# Side-chain preferences of a minibinder against a Thermus HicB antitoxin

A surface that mixes exposed hydrophobic side chains with carboxylates poses a chemical problem: a binder must cover the nonpolar groups without stripping water from charges it cannot pair. The site considered here, on a HicB family antitoxin of a type II toxin-antitoxin system from Thermus, is such a surface. All structures and changes in binding described below are computed from modelled interfaces, not measured.

Target sequence: MRVLRFDGSQKRRVYETPMGDGWVQEWPTGRCRAWWEGPGGEREDLGDFPSLEEAYEALEEAFIRRVVEAGLDEEEDDPQSLADPF

Starting minibinder, 94 residues: SEEEEKRLRFIIFIASILIRYHPEVIDVKAFENSIREINKFRKGKISRKELREALKNLWRSTNESLQFIKERGIKNRPAIRLLKLLKISLLKMD

Predicted starting complex, target first:
């Protein structure tokens, strides 16, 4: 029989975007874990970090990479296909 | 509304990433001013008309950045993608 322990960490959604959510888990020691959760539920683990600032930077850098990788249908350089909203 | 708030947060997020990671291809002061104005709206400190003006200014500055990149032949795919995503996000506010 396995006993589960409450580890005192807190999880929160730091970034909520149409392309997925950025998550941070923070322990009382200050150690942080970060990951992206895609719209289909897939998880990209980014690792552990000694601070919130470093966890946020990892989330931001992964977001940029995910934006670049998603770009096939947005590689066309055609600004006239987008209406001027003003 | 909750949908409007989510869209504004995303716009601020993209603009903030551009300021931090690609300041050389944007008008940082214009982006910072637009973020400041959007945050004032989120706090109830300015009107919807003033929000629309801030969004219009960000739209114009975003287009100027894309033109600057094109004219200078700058090869910065992450910056271009983020600027185009910002444009799409601004269009959805309309």

Binder helix 1 lies across the target strand at Y15 to T17 and the target helix bearing E60, F63 and I64. Binder helix 3 meets the target's terminal loop at P85 and F86, while helix 4 runs from target V67 and V68 toward that same loop. Each candidate carries substitutions in the binder and is compared with the current lead, initially the starting design.

## The perimeter of the interface

The first candidate, K84N in helix 4, is predicted to be strongly deleterious. The lysine donates a hydrogen bond to the backbone of target E76, and with asparagine the model finds no reliable placement for the binder. A short, neutral amide probably lacks the reach and charge suited to this acidic loop, and lysine is retained.

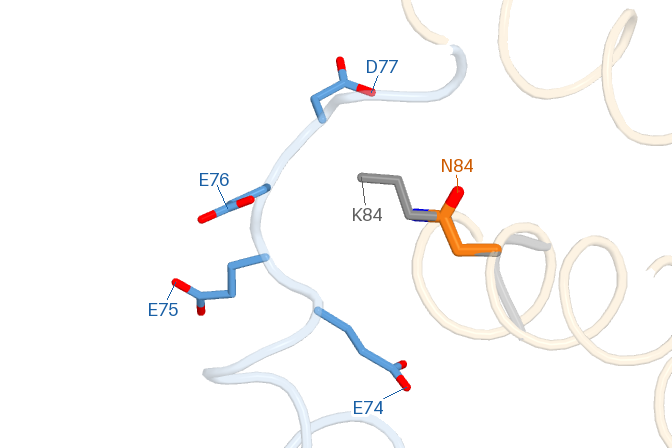
K84N laid onto the earlier pose near target E74 to D77, with the old side chain gray, the new one orange and target residues blue. Here and below, any dashes link polar atoms that lie close in one sampled model; the text goes by what most predictions agree on, which may be fewer bonds.

D94A, at the binder's C-terminus, is predicted to be beneficial. Aspartate rests against target P85, whereas alanine contacts F86 as well. Removing a carboxylate beside these nonpolar rings plausibly outweighs the losses elsewhere: binder R52 gives up its hydrogen bond to the target P85 backbone, and binder W59 its contact with target D84. This candidate becomes the current lead.

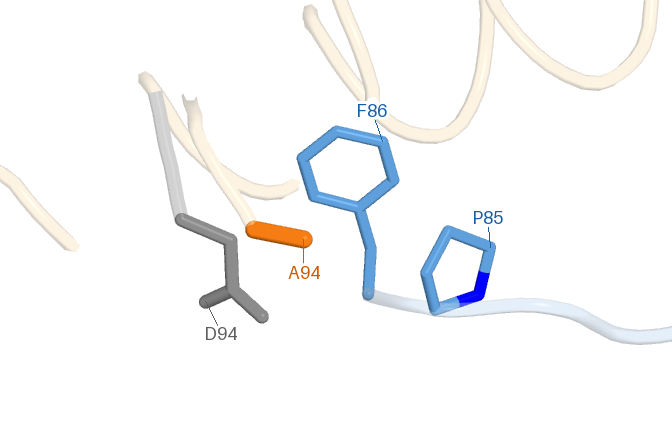
D94A beside target P85 and F86.

With K6N in helix 1, predicted affinity is lower. The lysine forms a salt bridge with E16 on the target strand, while asparagine makes no persistent contact. The missing charge pair is the likely cost, and the substitution is set aside.

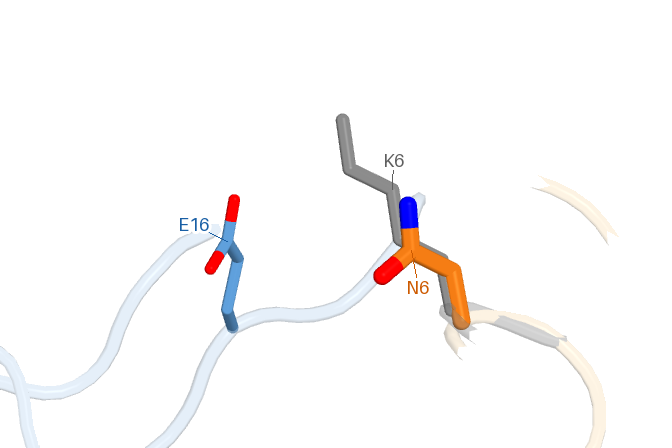
K6N beside target E16.

## The hydrophobic face of the target helix and strand

R81S, in helix 4, outperforms the current lead in silico and is carried forward. Arginine lies against target V68 and G71 and, in this background, pairs with target D73. Serine sits against target V67 and V68, while binder R77 and I80 gain contact with target D73, and binder P78 with target I64. The small side chain may let the helix settle closer, repaying the lost salt bridge.

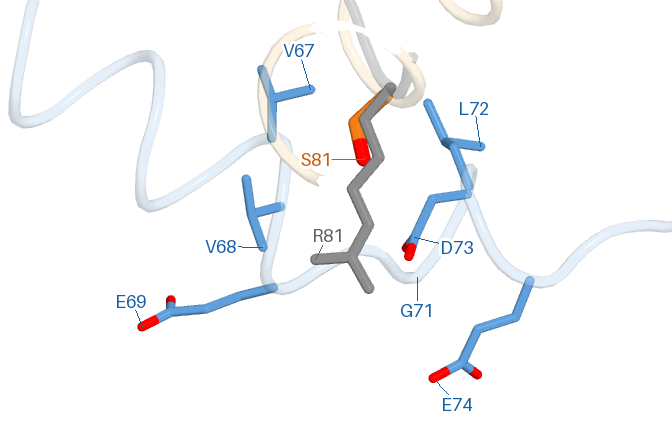
R81S with target V67, V68, G71 and D73.

A candidate combining I17L in helix 1, I35V in helix 2 and L55F in helix 3 underperforms in silico. The binder adopts a different pose: position 17 leaves target F63 and I64 for M19, position 35 acquires a contact with target A83, and position 55 loses target F86. No single substitution can be blamed for the rearrangement, and the candidate is dropped.

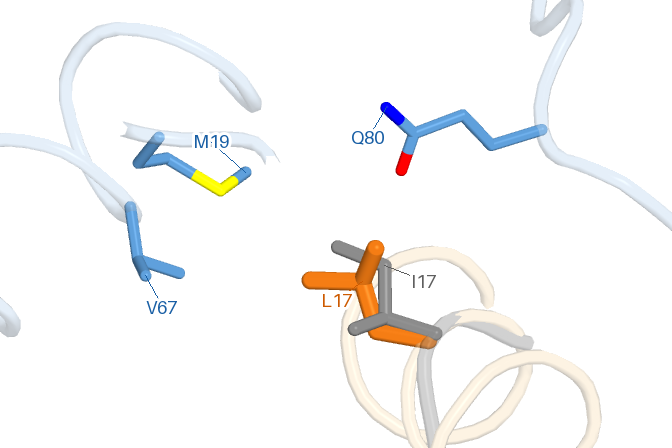
I17L, with the old binder laid onto the new pose, near target M19, V67 and Q80.

I17K makes the binder far less likely to bind, by the model. Isoleucine covers target F63 and I64, and the lysine variant yields no credible complex. Burying a charge against these hydrophobic residues is presumably too costly, so the current lead stands.

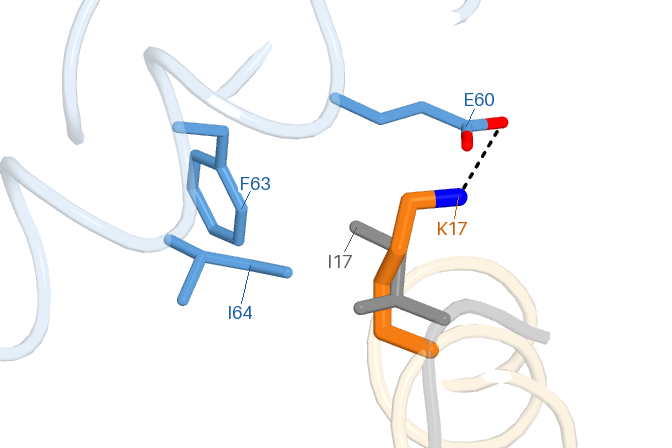
I17K with target E60, F63 and I64.

Together, K6L and F13W in helix 1 and A94M at the terminus give much lower predicted affinity, and none is kept. Binder L6 touches target E16 but cannot form a salt bridge. Binder W13 preserves the phenylalanine's contacts with target Y15, T17 and F63 and adds W36, while binder M94 holds target P85 but loses F86. Binder Y21 also parts from target E61. The lost charge pair echoes K6N, although the individual effects cannot be separated.

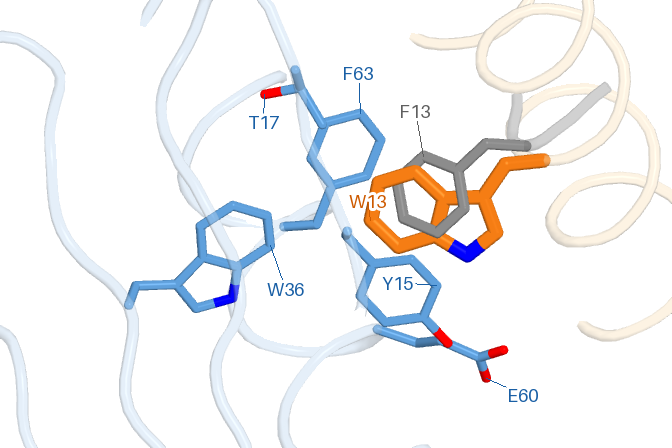
F13W among target Y15, T17, W36 and F63.

## The target's C-terminal region and adjoining helix

R52L, in helix 3, is predicted to be neutral and is not adopted. Either side chain lies against target F86, and the arginine's hydrogen bond is already absent from the current lead. The position appears to contribute nonpolar surface, which leucine and the aliphatic stem of arginine supply about equally.

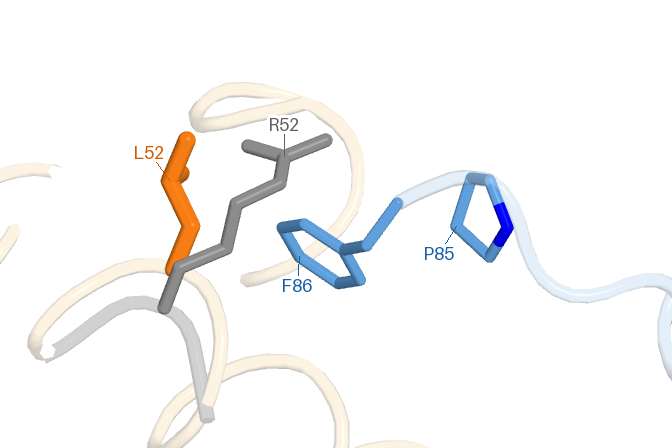
R52L beside target P85 and F86.

The helix 4 substitution K87V is predicted to be strongly deleterious and is discarded. Lysine only grazes target S81 and L82, yet with valine the model cannot place the binder convincingly. Such light contacts do not explain so large an effect, though valine's low helix propensity might contribute.

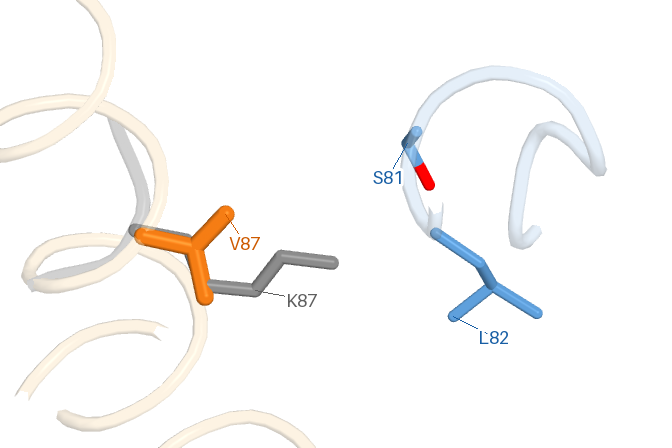
K87V laid onto the earlier pose near target S81 and L82.

K84N, now in the background of D94A and R81S, underperforms severely in silico. Here the lysine lies along target L72, hydrogen bonds to the backbone of target E75 and pairs with target D77. Asparagine again leaves no dependable pose. Lysine stays, and the agreement between backgrounds suggests that a long cationic side chain suits this loop even as its partners shift.

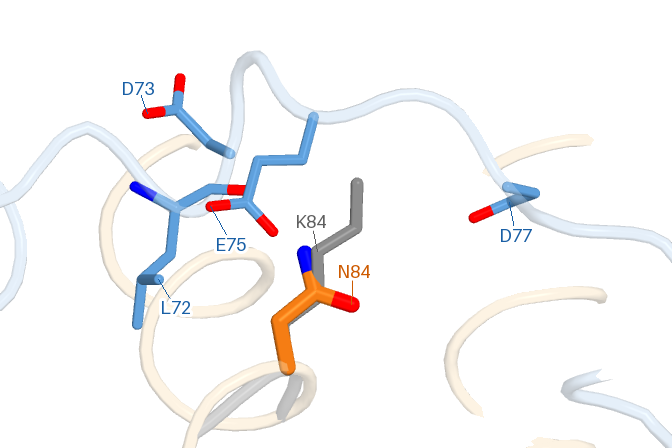
K84N laid onto the earlier pose near target L72, E75 and D77.

Predicted affinity is much lower with S81I, so serine remains. Isoleucine touches the same target residues, V67 and V68, but its helix 4 neighbors lose contacts: binder P78 with target I64, binder I80 with target D73, and binder L82 with target V67. In helix 1, F10 gains target M19 and I14 gains target F63, apparently without compensating. As with arginine, bulk at position 81 may hold helix 4 away from the surface.

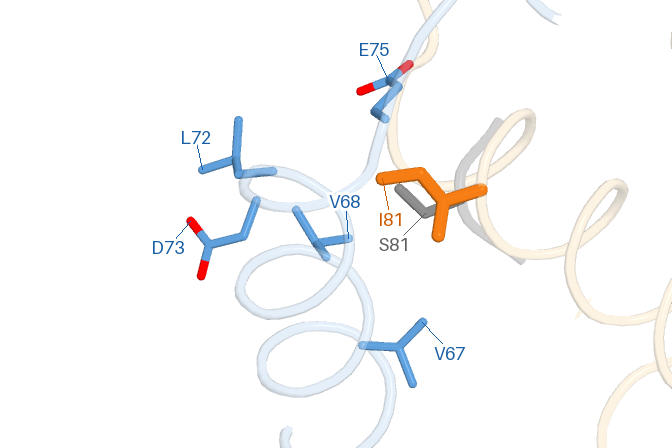
S81I with target V67, V68, L72 and D73.

The candidate bearing L55E and N63H in helix 3 and K87T in helix 4 is much less likely to bind, by the model, and is rejected. In the current lead, binder L55 rests on target F86, binder N63 brushes target L82, and binder K87 skims target S81 and L82. The variant has no well-defined binding mode. A carboxylate against an aromatic ring and another β-branched residue at position 87 are plausible causes, but neither is isolated.

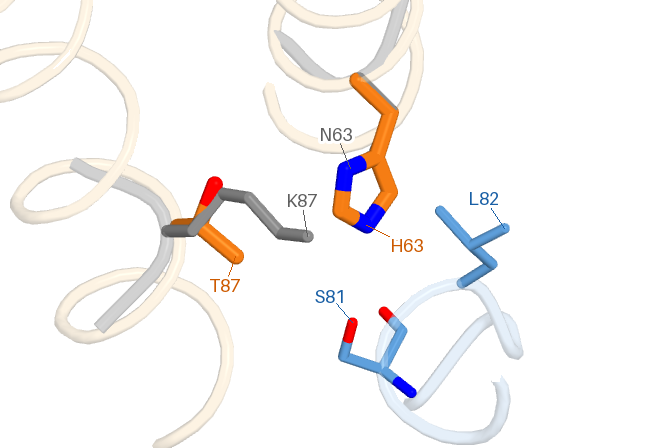
K87T and N63H laid onto the earlier pose near target S81 and L82.

I80R, in helix 4, leaves predicted affinity essentially unchanged and is not taken forward. Arginine touches target D73 just as isoleucine does, without forming a salt bridge. Placing a positive charge near a carboxylate does not seem sufficient in itself.

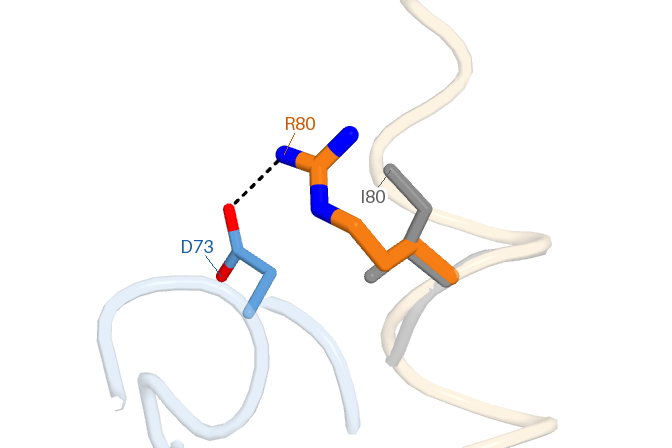
I80R beside target D73.

## The length of the target helix and the terminal phenylalanine

The combination of I17L and R20K in helix 1 with I80N in helix 4 is predicted to be beneficial and becomes the current lead. Position 17 keeps target F63 and exchanges I64 for E60. Binder K20 pairs with target E57 and E60, where arginine reaches only E60, and binder N80 relinquishes target D73. Elsewhere, binder L85 gains target F63, while binder P78 and L82 lose target I64 and V67, respectively.

The broader charge pairing is an attractive explanation, but the credit belongs to the set. I17L also occurs in an earlier candidate that underperforms in silico, so its own contribution remains unresolved.

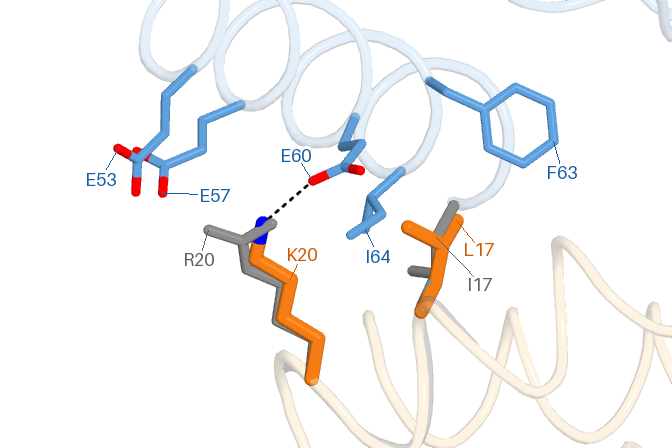
I17L and R20K with target E57, E60, F63 and I64.

L82E, in helix 4, sharply lowers predicted affinity and is not retained. The leucine lies against target I64, and with glutamate no trustworthy complex emerges. As with I17K, the probable cause is a charge forced onto the hydrophobic face of the target helix, here perhaps worsened by the target's overall acidity.

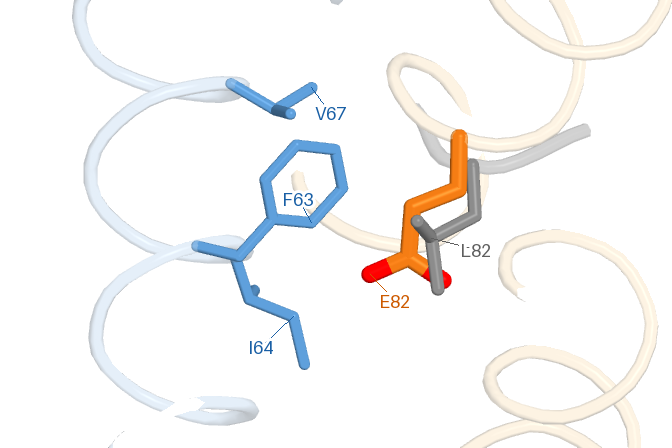
L82E with target F63, I64 and V67.

M93I, at the end of helix 4, performs on a par with the current lead in silico, and methionine is kept. Both side chains contact target F86, which suggests that nonpolar character matters more here than exact shape.

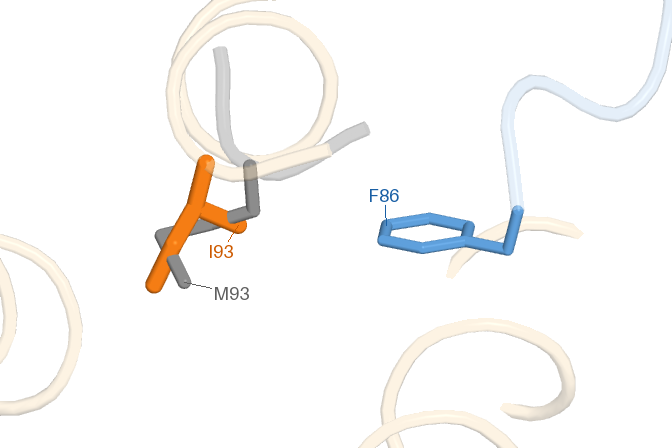
M93I beside target F86.

## The interface as a whole

The best design in the series carries I17L, R20K, I80N, R81S and D94A. Its predicted affinity is much higher than that of the starting design, and its interface is modelled with confidence.

Its sequence: SEEEEKRLRFIIFIASLLIKYHPEVIDVKAFENSIREINKFRKGKISRKELREALKNLWRSTNESLQFIKERGIKNRPANSLLKLLKISLLKMA

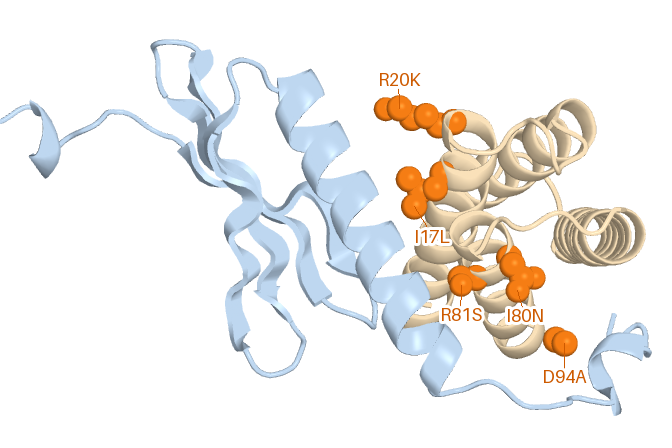
The whole complex, with the target pale blue, the binder pale orange and side chains that differ from the start as orange spheres.

The predictions favor a nonpolar center. Binder F10, F13, L17, Y21, L82 and L85 cover the target strand and the helical patch of F63, I64 and V67, while binder L55, W59, L90, L91, M93 and A94 surround target P85 and F86. Several of these positions are never varied alone, so their roles rest largely on modelled contacts. Small side chains fare best at binder positions 81 and 94, whereas 52 and 93 tolerate a nonpolar replacement.

Around that center, the predictions favor long cationic side chains: binder K6 and R9 toward target E16, and binder K20 toward target E57 and E60. They also favor keeping binder K87, which now rests on target S81, and binder K84, although it shows no steady contact in the best design's model. They disfavor charge at binder positions 17 and 82, bulk at 81, asparagine at 6 or 84, and β-branching at 87.